The target is a bacterial response regulator receiver.

Target sequence: MDLDSTRERRLLIVDDEAGLRRSFVRLAQARARRKEMGIVVTEASDGQEGLEILKSVISGARERFDLVLTDNNMPALDGSDMLRRVAALSEDGLRGVANHTVIATGMISGVNQSTLPSGVEEVVEKPVDKAVFDRMLDDYLFA

Starting minibinder sequence: MGLRARVELVERGQTRELAEVLSDEETAEEFLRELEEAIDEAPEEDEDDERLLYMLYVAWYVGQQIVEELRRRRRRRQ

Modelled complex:
């Protein structure tokens, strides 16, 4: 048994659409159950709330996440800008707050990928295909 | 038409038919609220439950697109 498989996995989901956010939480929990792994899911309803949560990781008030899954197009602060701000504040960039980071967007062309900070594993288009979603969880959260 | 039948339209790729059923903002927004309740209440015990949760996710996303289109049409009329 891999020793890491017994610890709770930590997921941050940032999305301003409550139904999408809740469905991601439920899908992650269902997958964790099938893998017999523990999960702690933290939710943020916009980029500003996500930024505050990730700043608390930087300050040491909260443990790092295994995976940050964020929308891009959100009111006030989009996901890519949230991540750029985190990367600028953290000495280790995005790795200071998470092992892996993924952007899920309704419009992939609206994300300027050349300006994303190091640590963004991929940008995926919504609705996320089930096989892609399962692979992302398996590879980035439950591996 | 009940919630399950509407979700089945999404499952079959019949999003145009769903948009016809969700013909005004109030109806479309109620669909989203019904989906949110279903997402919160869905079981998560087995693979069939995961598939249901996934279909509720897709249905919510499609429904939101329909809501946005209806809102855009209303703004053009004003």
């Amino acid at each position: 048994m891999d020793l890491d498989s017994t610890r709770e996995r930590r997921l941050l989901i940032v999305d301003d659409e409550a139904g999408l956010r809740r469905s991601f939480v439920r899908l992650a929990q269902a997958r964790a159950r099938r893998k017999e792994m523990g999960i702690v899911v933290t939710e943020a309803s916009d980029g500003q709330e996500g930024l505050e949560i990730l700043k608390s990781v930087i300050s040491g008030a909260r443990e790092r996440f295994d995976l940050v899954l964020t929308d891009n197009n959100m009111p006030a602060l989009d996901g890519s800008d949230m991540l750029r701000r985190v990367a600028a504040l953290s000495e280790d960039g995005l790795r200071g707050v998470a092992n892996h980071t993924v952007i899920a967007t309704g419009m992939i062309s609206g994300v300027n990928q050349s300006t994303l900070p190091s640590g963004v594993e991929e940008v995926v288009e919504k609705p996320v295909d089930k096989a892609v979603f399962d692979r992302m969880l398996d590879d980035y959260l439950f591996a | 038409m009940g919630l399950r039948a509407r979700v089945e339209l999404v499952e079959r790729g019949q999003t145009r038919e769903l948009a016809e059923v969700l013909s005004d903002e109030e109806t479309a927004e109620e669909f989203l609220r019904e989906l949110e309740e279903a997402i919160d209440e869905a079981p998560e015990e087995d693979e069939d439950d995961e598939r249901l949760l996934y279909m509720l996710y897709v249905a919510w996303y499609v429904g939101q697109q329909i809501v946005e289109e209806l809102r855009r049409r209303r703004r053009r009329r004003q």

Every structure and binding outcome here is computed, not measured.

Q: The binder's Ile39 touches target Arg22, Ser23 and Arg26, and its Glu50 forms salt bridges with target Arg31 and Arg34. Is predicted binding better or worse with p.Ile39Tyr + p.Glu50Tyr?

A: Worse, so the starting sequence remains the working design. Tyr39 lies against target Ser23 and Arg26, while Tyr50 hydrogen-bonds to target Asp134. The new contacts may not repay the lost salt bridges.

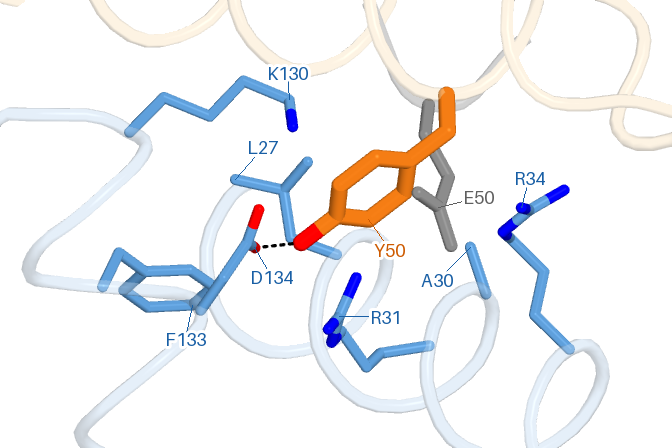
p.Glu50Tyr, with the old side chain gray, the new one orange, and target residues including Arg31, Arg34 and Asp134 blue. These views use one predicted model apiece and draw its polar contacts as dashes; some don't hold up in repeat predictions, and the text doesn't count them.

Q: The backbone of binder Ala42 hydrogen-bonds to target Arg26, and binder Tyr61 rests on target Leu20, Lys126 and Pro127. Does p.Ala42Phe + p.Tyr61Phe leave binding unchanged?

A: No, predicted binding drops sharply. The mutant cannot be placed reliably, so contacts cannot show whether the bulkier loop or the missing hydroxyl is responsible.

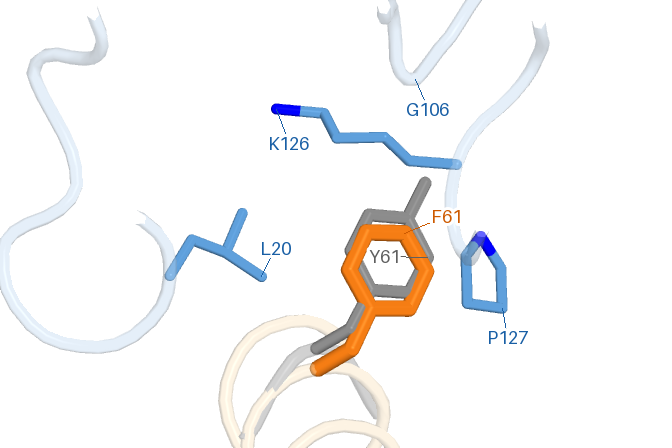
p.Tyr61Phe beside target Leu20, Lys126 and Pro127.

Q: Binder Glu36 touches target Gly19, Glu41 grazes target Arg26, and Asp40 and Glu50 pair with target arginines. How does p.Glu36Gln + p.Asp40Trp + p.Glu41Ala + p.Glu50Trp alter recognition?

A: Predicted recognition worsens greatly, and no dependable pose emerges. Removing four acids probably suits this arginine-rich surface poorly.

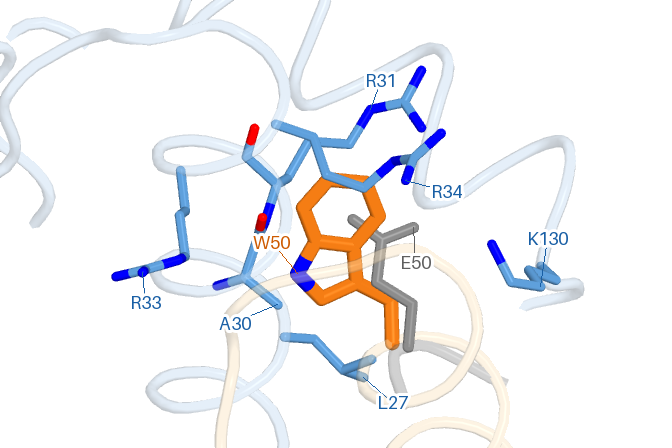
p.Glu50Trp, overlaid on the working design's pose, near target Arg31, Arg34 and Lys130.

Q: Binder Glu47 leans on target Arg34, a salt-bridge partner of binder Glu50. Does p.Glu47Gln + p.Glu50Val bind better or worse than the working design?

A: Far worse, by prediction. Gln47 finds no lasting contact, and Val50 only brushes target Ala30 and Lys130. Lost charge pairing is a likely cause.

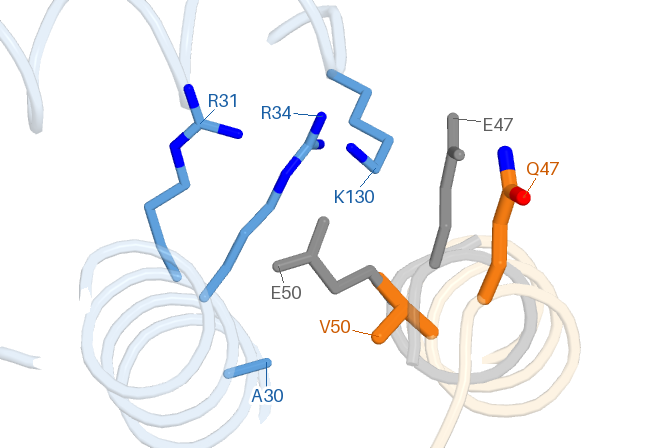
p.Glu47Gln + p.Glu50Val near target Ala30, Arg31, Arg34 and Lys130.

Q: Binder Tyr54 hydrogen-bonds to the target backbone at Val128 and Lys130. The binder's Glu50 pairs with arginines, while its Glu41 and Arg51 skim target Arg26 and Lys130, respectively. Is binding unchanged by p.Glu41Tyr + p.Glu50Asp + p.Arg51Gln + p.Tyr54Ile?

A: No, predicted binding falls steeply, leaving the pose uncertain. Isoleucine cannot supply tyrosine's side-chain hydrogen bonds, which may contribute.

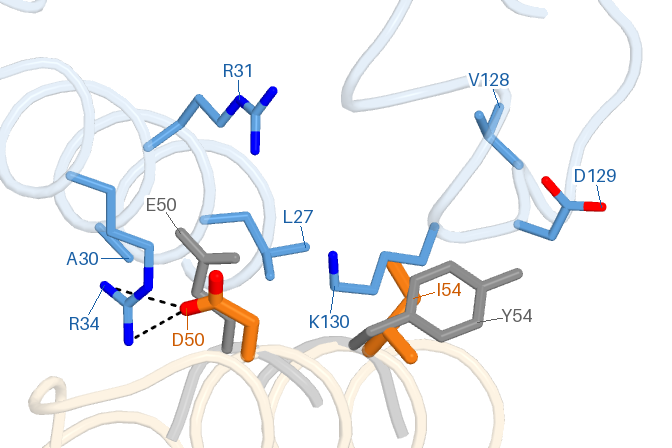
p.Glu50Asp + p.Tyr54Ile near target Arg34, Val128 and Lys130.

Q: Binder Glu47 touches target Arg34. Binder Tyr57 nestles among target Leu20, Ser23, Phe24, Leu27 and Pro127, hydrogen-bonding to the Val128 backbone. How does p.Glu47Tyr + p.Tyr57Met alter recognition?

A: Modelled recognition worsens. Tyr47 meets target Lys130, while Met57 keeps the helix contacts but loses target Pro127 and Val128. Methionine seems to fill the site without securing the neighbouring loop.

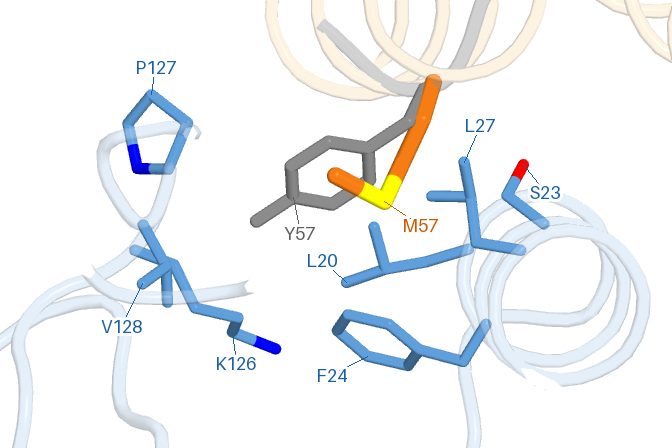
p.Tyr57Met among target Leu20, Phe24, Pro127 and Val128.

Q: Binder Glu36 and Ile39 touch target Gly19 and Ser23, respectively. The binder's Glu44 pairs with target Arg26, and its Tyr61 covers target Leu20 and Pro127. Is binding better or worse with p.Glu36Leu + p.Ile39Gln + p.Glu44Asp + p.Tyr61Trp?

A: Neither: predicted binding is about equal, and the mutant is set aside. Gln39 hydrogen-bonds to target Ser23, Asp44 adds a salt bridge to target Arg33, and Trp61 reaches target Gly106. Losses elsewhere, including binder Asp40's backbone bond to target Arg26, may offset these gains.

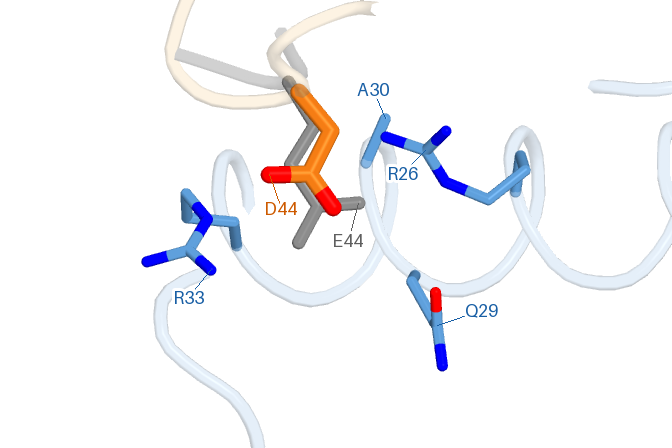
p.Glu44Asp beside target Arg26, Ala30 and Arg33.

Q: Binder Ile39 sits against target Arg22 and Ser23, and binder Leu53 against target Arg26 and Leu27. Does p.Ile39Leu + p.Leu53Trp leave binding unchanged?

A: No, computed binding is much weaker. Both new residues keep those partners, but the binder's Asp40 and Ala42 lose their backbone bonds to target Arg26. The bulky tryptophan may disturb that arginine.

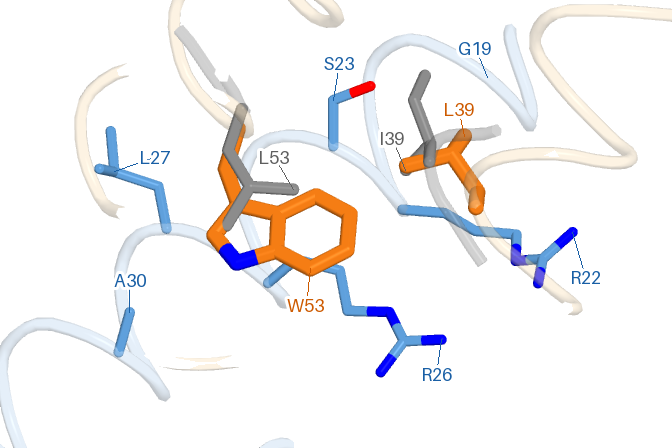
p.Ile39Leu + p.Leu53Trp near target Arg22, Ser23, Arg26 and Leu27.

Q: Binder Glu45 grazes target Arg33, and binder Tyr57 bonds to the backbone of target Val128. How does p.Glu45Gln + p.Tyr57Phe alter recognition?

A: Predicted recognition becomes far worse, with no trustworthy placement. Phenylalanine lacks the hydroxyl needed for that bond, a plausible cause, though a loop charge disappears too.

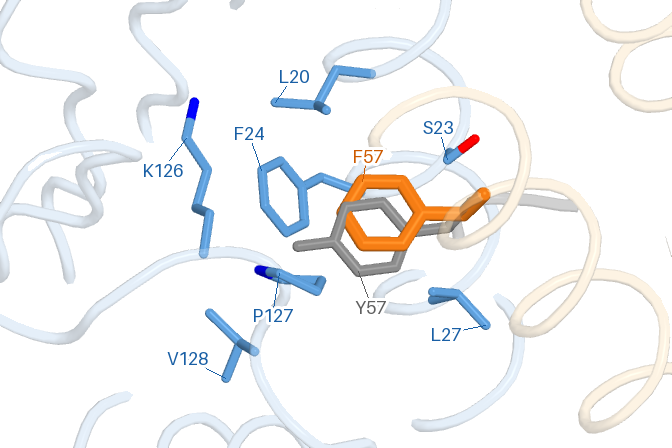
p.Tyr57Phe among target Leu20, Phe24 and Val128.

Q: The binder's Glu45 skims target Arg33, its Glu50 pairs with arginines, and its Tyr54 and Tyr57 both bond to target Val128. Does p.Glu45Ile + p.Glu50Asp + p.Tyr54Leu + p.Tyr57Ile bind better or worse?

A: Far worse in the prediction, which settles on no clear pose. Aliphatic side chains probably cannot stand in for the two hydrogen-bonding rings.

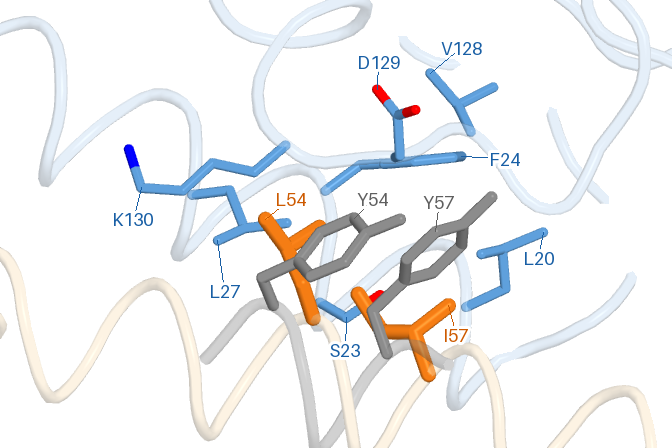
p.Tyr54Leu + p.Tyr57Ile near target Phe24, Val128 and Lys130.

Q: In the binder's loop, Glu44 pairs with target Arg26 and touches Ala30. Binder Trp60 lies on target Glu17, Gly19 and Leu20. Is binding unchanged by p.Glu44Ile + p.Trp60Tyr?

A: No, predicted binding goes up, and this mutant becomes the working design. Ile44 fits against target Gln29, Ala30 and Arg33, while Tyr60 keeps target Gly19 and Leu20. Nonpolar packing may serve the loop better than the salt bridge, though either mutation could drive the gain.

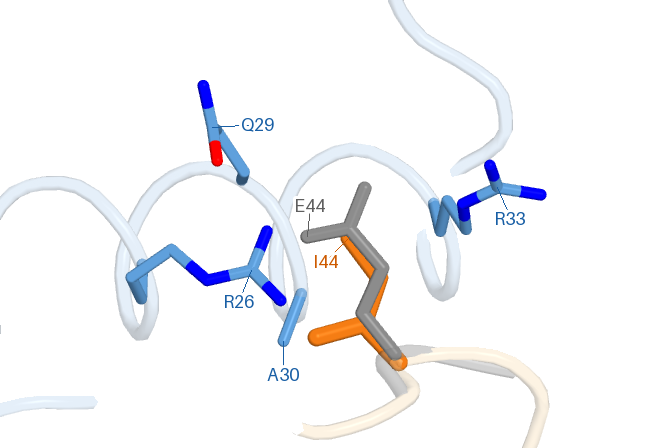
p.Glu44Ile beside target Arg26, Gln29, Ala30 and Arg33.

Q: Binder Glu41 brushes target Arg26. The binder's Ile44 and Glu45 now contact target Arg33, and its Asp46 backbone bonds to target Arg34. How does p.Glu41Leu + p.Ile44Asn + p.Glu45Asp + p.Asp46Ala alter recognition?

A: Modelled recognition worsens greatly. Asn44 hydrogen-bonds to target Arg33 and Asp45 keeps a salt bridge there, but Ala46 has no stable partner. Losing the isoleucine's packing and the Arg34 bond may loosen the loop.

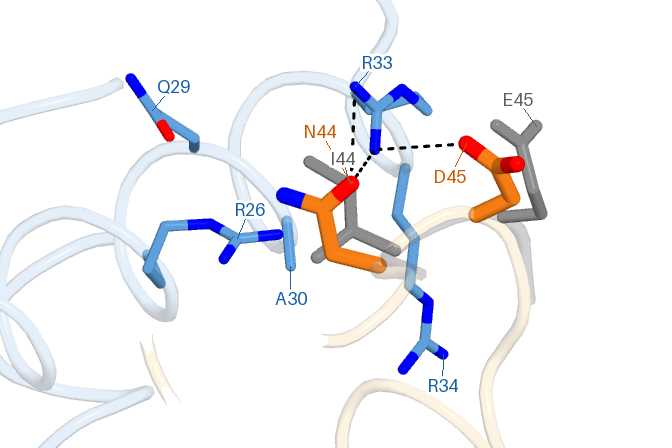
p.Ile44Asn + p.Glu45Asp near target Ala30, Arg33 and Arg34.

Q: Binder Leu53 touches target Arg26 and Leu27, while binder Tyr57 holds target Pro127 and Val128. Is binding better or worse with p.Leu53Arg + p.Tyr57Phe?

A: It is predicted to be far worse. Arg53 puts a positive charge beside target Arg26, and Phe57 loses both loop contacts. Repulsion and the missing hydroxyl may each contribute.

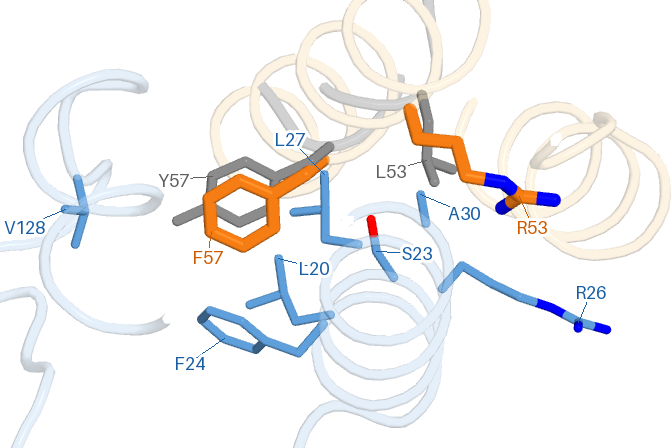
p.Leu53Arg + p.Tyr57Phe near target Arg26, Leu27 and Val128.

Q: Binder Ile44 rests on target Gln29, Ala30 and Arg33, and binder Tyr60 on target Gly19 and Leu20. Does p.Ile44Gln + p.Tyr60Gln leave binding unchanged?

A: No, predicted binding goes down. Gln44 hydrogen-bonds to target Arg26 but retains only Ala30 of the old packing partners, while Gln60 keeps the same neighbours. The flexible, polar glutamines probably pack less well.

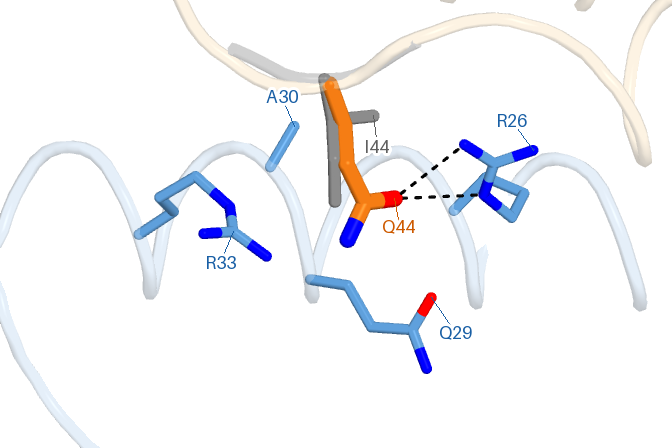
p.Ile44Gln beside target Arg26, Gln29, Ala30 and Arg33.

Q: Binder Glu36 and Tyr60 touch target Gly19. The binder's Glu50 now pairs with target Arg34 and Lys130, and its Tyr57 bonds to target Val128. How does p.Glu36Ser + p.Glu50Gln + p.Tyr57Phe + p.Tyr60Gln alter recognition?

A: Computed recognition is much poorer. Ser36 loses contact, Gln50 cannot form salt bridges, and Phe57 releases the target loop. New hydrogen bonds from Gln60 to target Gly19, Leu20 and Ser23 apparently cannot compensate.

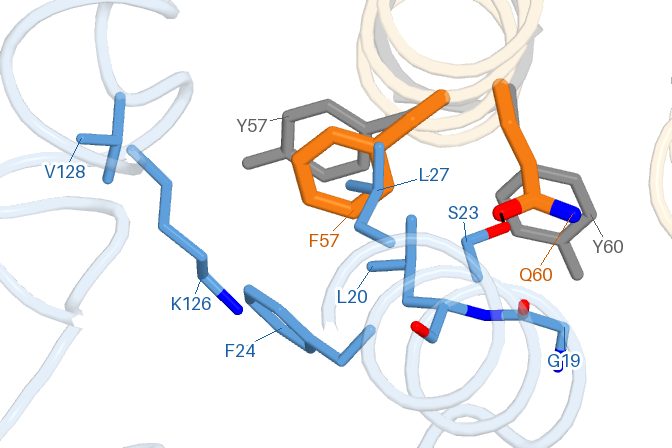
p.Tyr57Phe + p.Tyr60Gln near target Gly19, Leu20, Ser23 and Val128.

Q: Binder Glu36 touches target Gly19, while binder Glu68 has no consistent partner. Does p.Glu36Leu + p.Glu68Arg bind better or worse?

A: Neither: predicted binding is about level, so the working design stays. Leu36 meets target Ala18 and Arg22, and Arg68 remains unengaged, suggesting that both positions are peripheral.

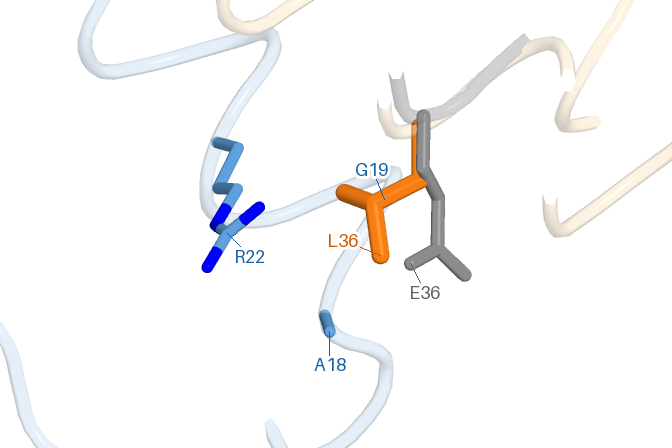
p.Glu36Leu beside target Ala18, Gly19 and Arg22.

Q: Binder Glu36 sits by target Gly19, and binder Tyr61 on target Leu20, Lys126 and Pro127. Is binding unchanged by p.Glu36Leu + p.Tyr61Trp?

A: Yes, roughly unchanged in the prediction, and the mutant is not kept. Leu36 again meets target Ala18 and Arg22, and Trp61 adds target Gly106. Packing lost elsewhere, at target Arg26 and Leu27, may cancel any benefit.

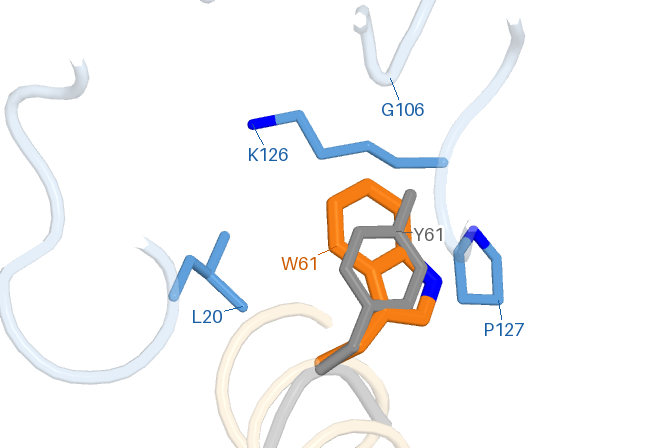
p.Tyr61Trp beside target Leu20, Gly106, Lys126 and Pro127.

Q: Binder Glu36 touches target Gly19, while binder Asp40 pairs with target Arg22 and bonds to Arg26 through its own backbone. How does p.Glu36Asp + p.Asp40Glu alter recognition?

A: Predicted recognition is about the same, and the working design stands. Asp36 takes over the salt bridge while Glu40 lies against target Arg22, so the charge pairing seems merely to move.

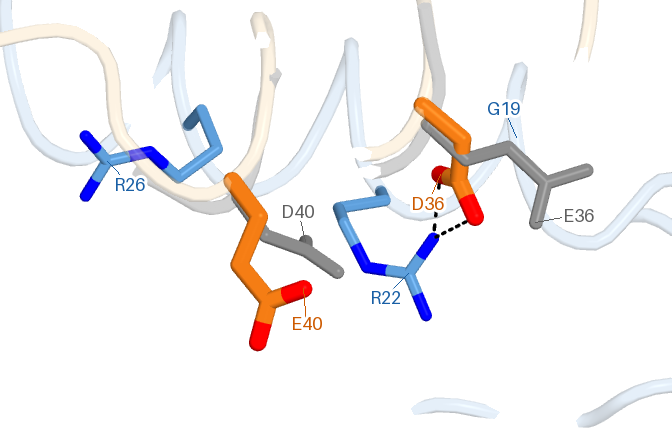
p.Glu36Asp + p.Asp40Glu near target Gly19, Arg22 and Arg26.

Q: Binder Asp40 and Glu45 pair with target Arg22 and Arg33, respectively. Binder Glu50 pairs with target Arg34 and Lys130 but lies near the acidic Asp134, and binder Tyr61 covers target Leu20, Lys126 and Pro127. Is binding better or worse with p.Asp40Glu + p.Glu45Asp + p.Glu50Asp + p.Tyr61Trp?

A: Better, by prediction, and all four mutations join the working design. Glu40, Asp45 and Asp50 keep the three arginine salt bridges, and Trp61 adds target Gly106. The shorter Asp50 gives up target Lys130 but may escape repulsion from Asp134. No mutation here is tested alone, so none can take the credit.

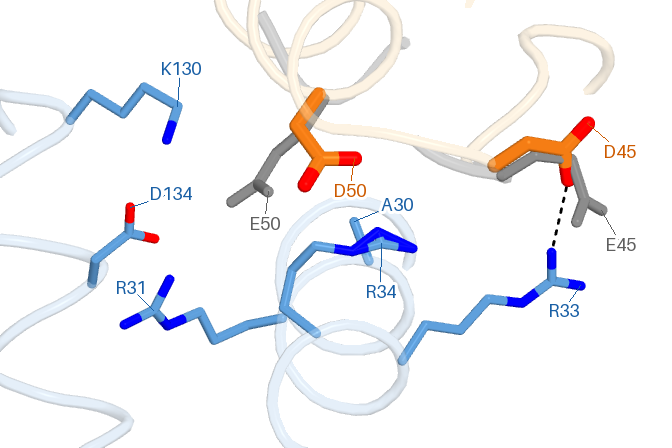
p.Glu45Asp + p.Glu50Asp near target Arg33, Arg34, Lys130 and Asp134.

The best design overall carries p.Asp40Glu + p.Glu44Ile + p.Glu45Asp + p.Glu50Asp + p.Trp60Tyr + p.Tyr61Trp. It has a confidently modelled interface and is predicted to bind far better than the start.

Final sequence: MGLRARVELVERGQTRELAEVLSDEETAEEFLRELEEAIEEAPIDDEDDDRLLYMLYVAYWVGQQIVEELRRRRRRRQ

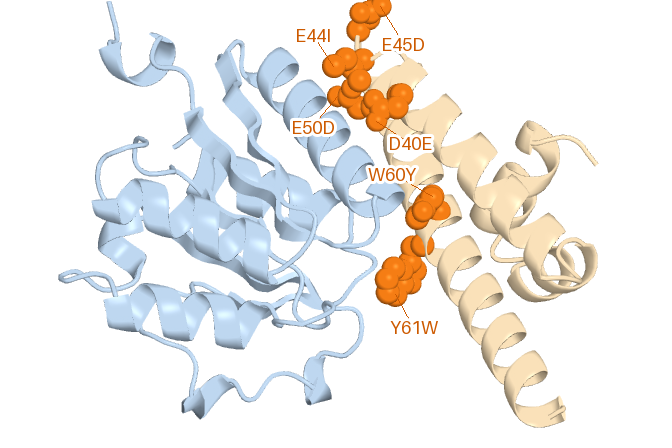
The final complex, with the target pale blue, the binder pale orange, and side chains that differ from the start as orange spheres.

For this target, the predictions favor tyrosines at binder positions 54 and 57, which combine packing with hydrogen bonds to the target backbone around Val128. They also favor aromatic residues at binder positions 60 and 61 over target Leu20, leucine at 53 against target Arg26 and Leu27, and isoleucine at 44 against target Ala30. Around these, acids at binder positions 40, 45 and 50 meet target Arg22, Arg33 and Arg34, while the binder backbone at 39 and 42 holds target Arg26. Binder positions 36 and 68 appear more tolerant.

The changes to avoid, as predicted, are replacing either anchoring tyrosine, removing the charge at binder position 50, putting tryptophan or arginine at 53, and swapping Ile44 for an amide. Each is seen only alongside other mutations, so these preferences remain inferences.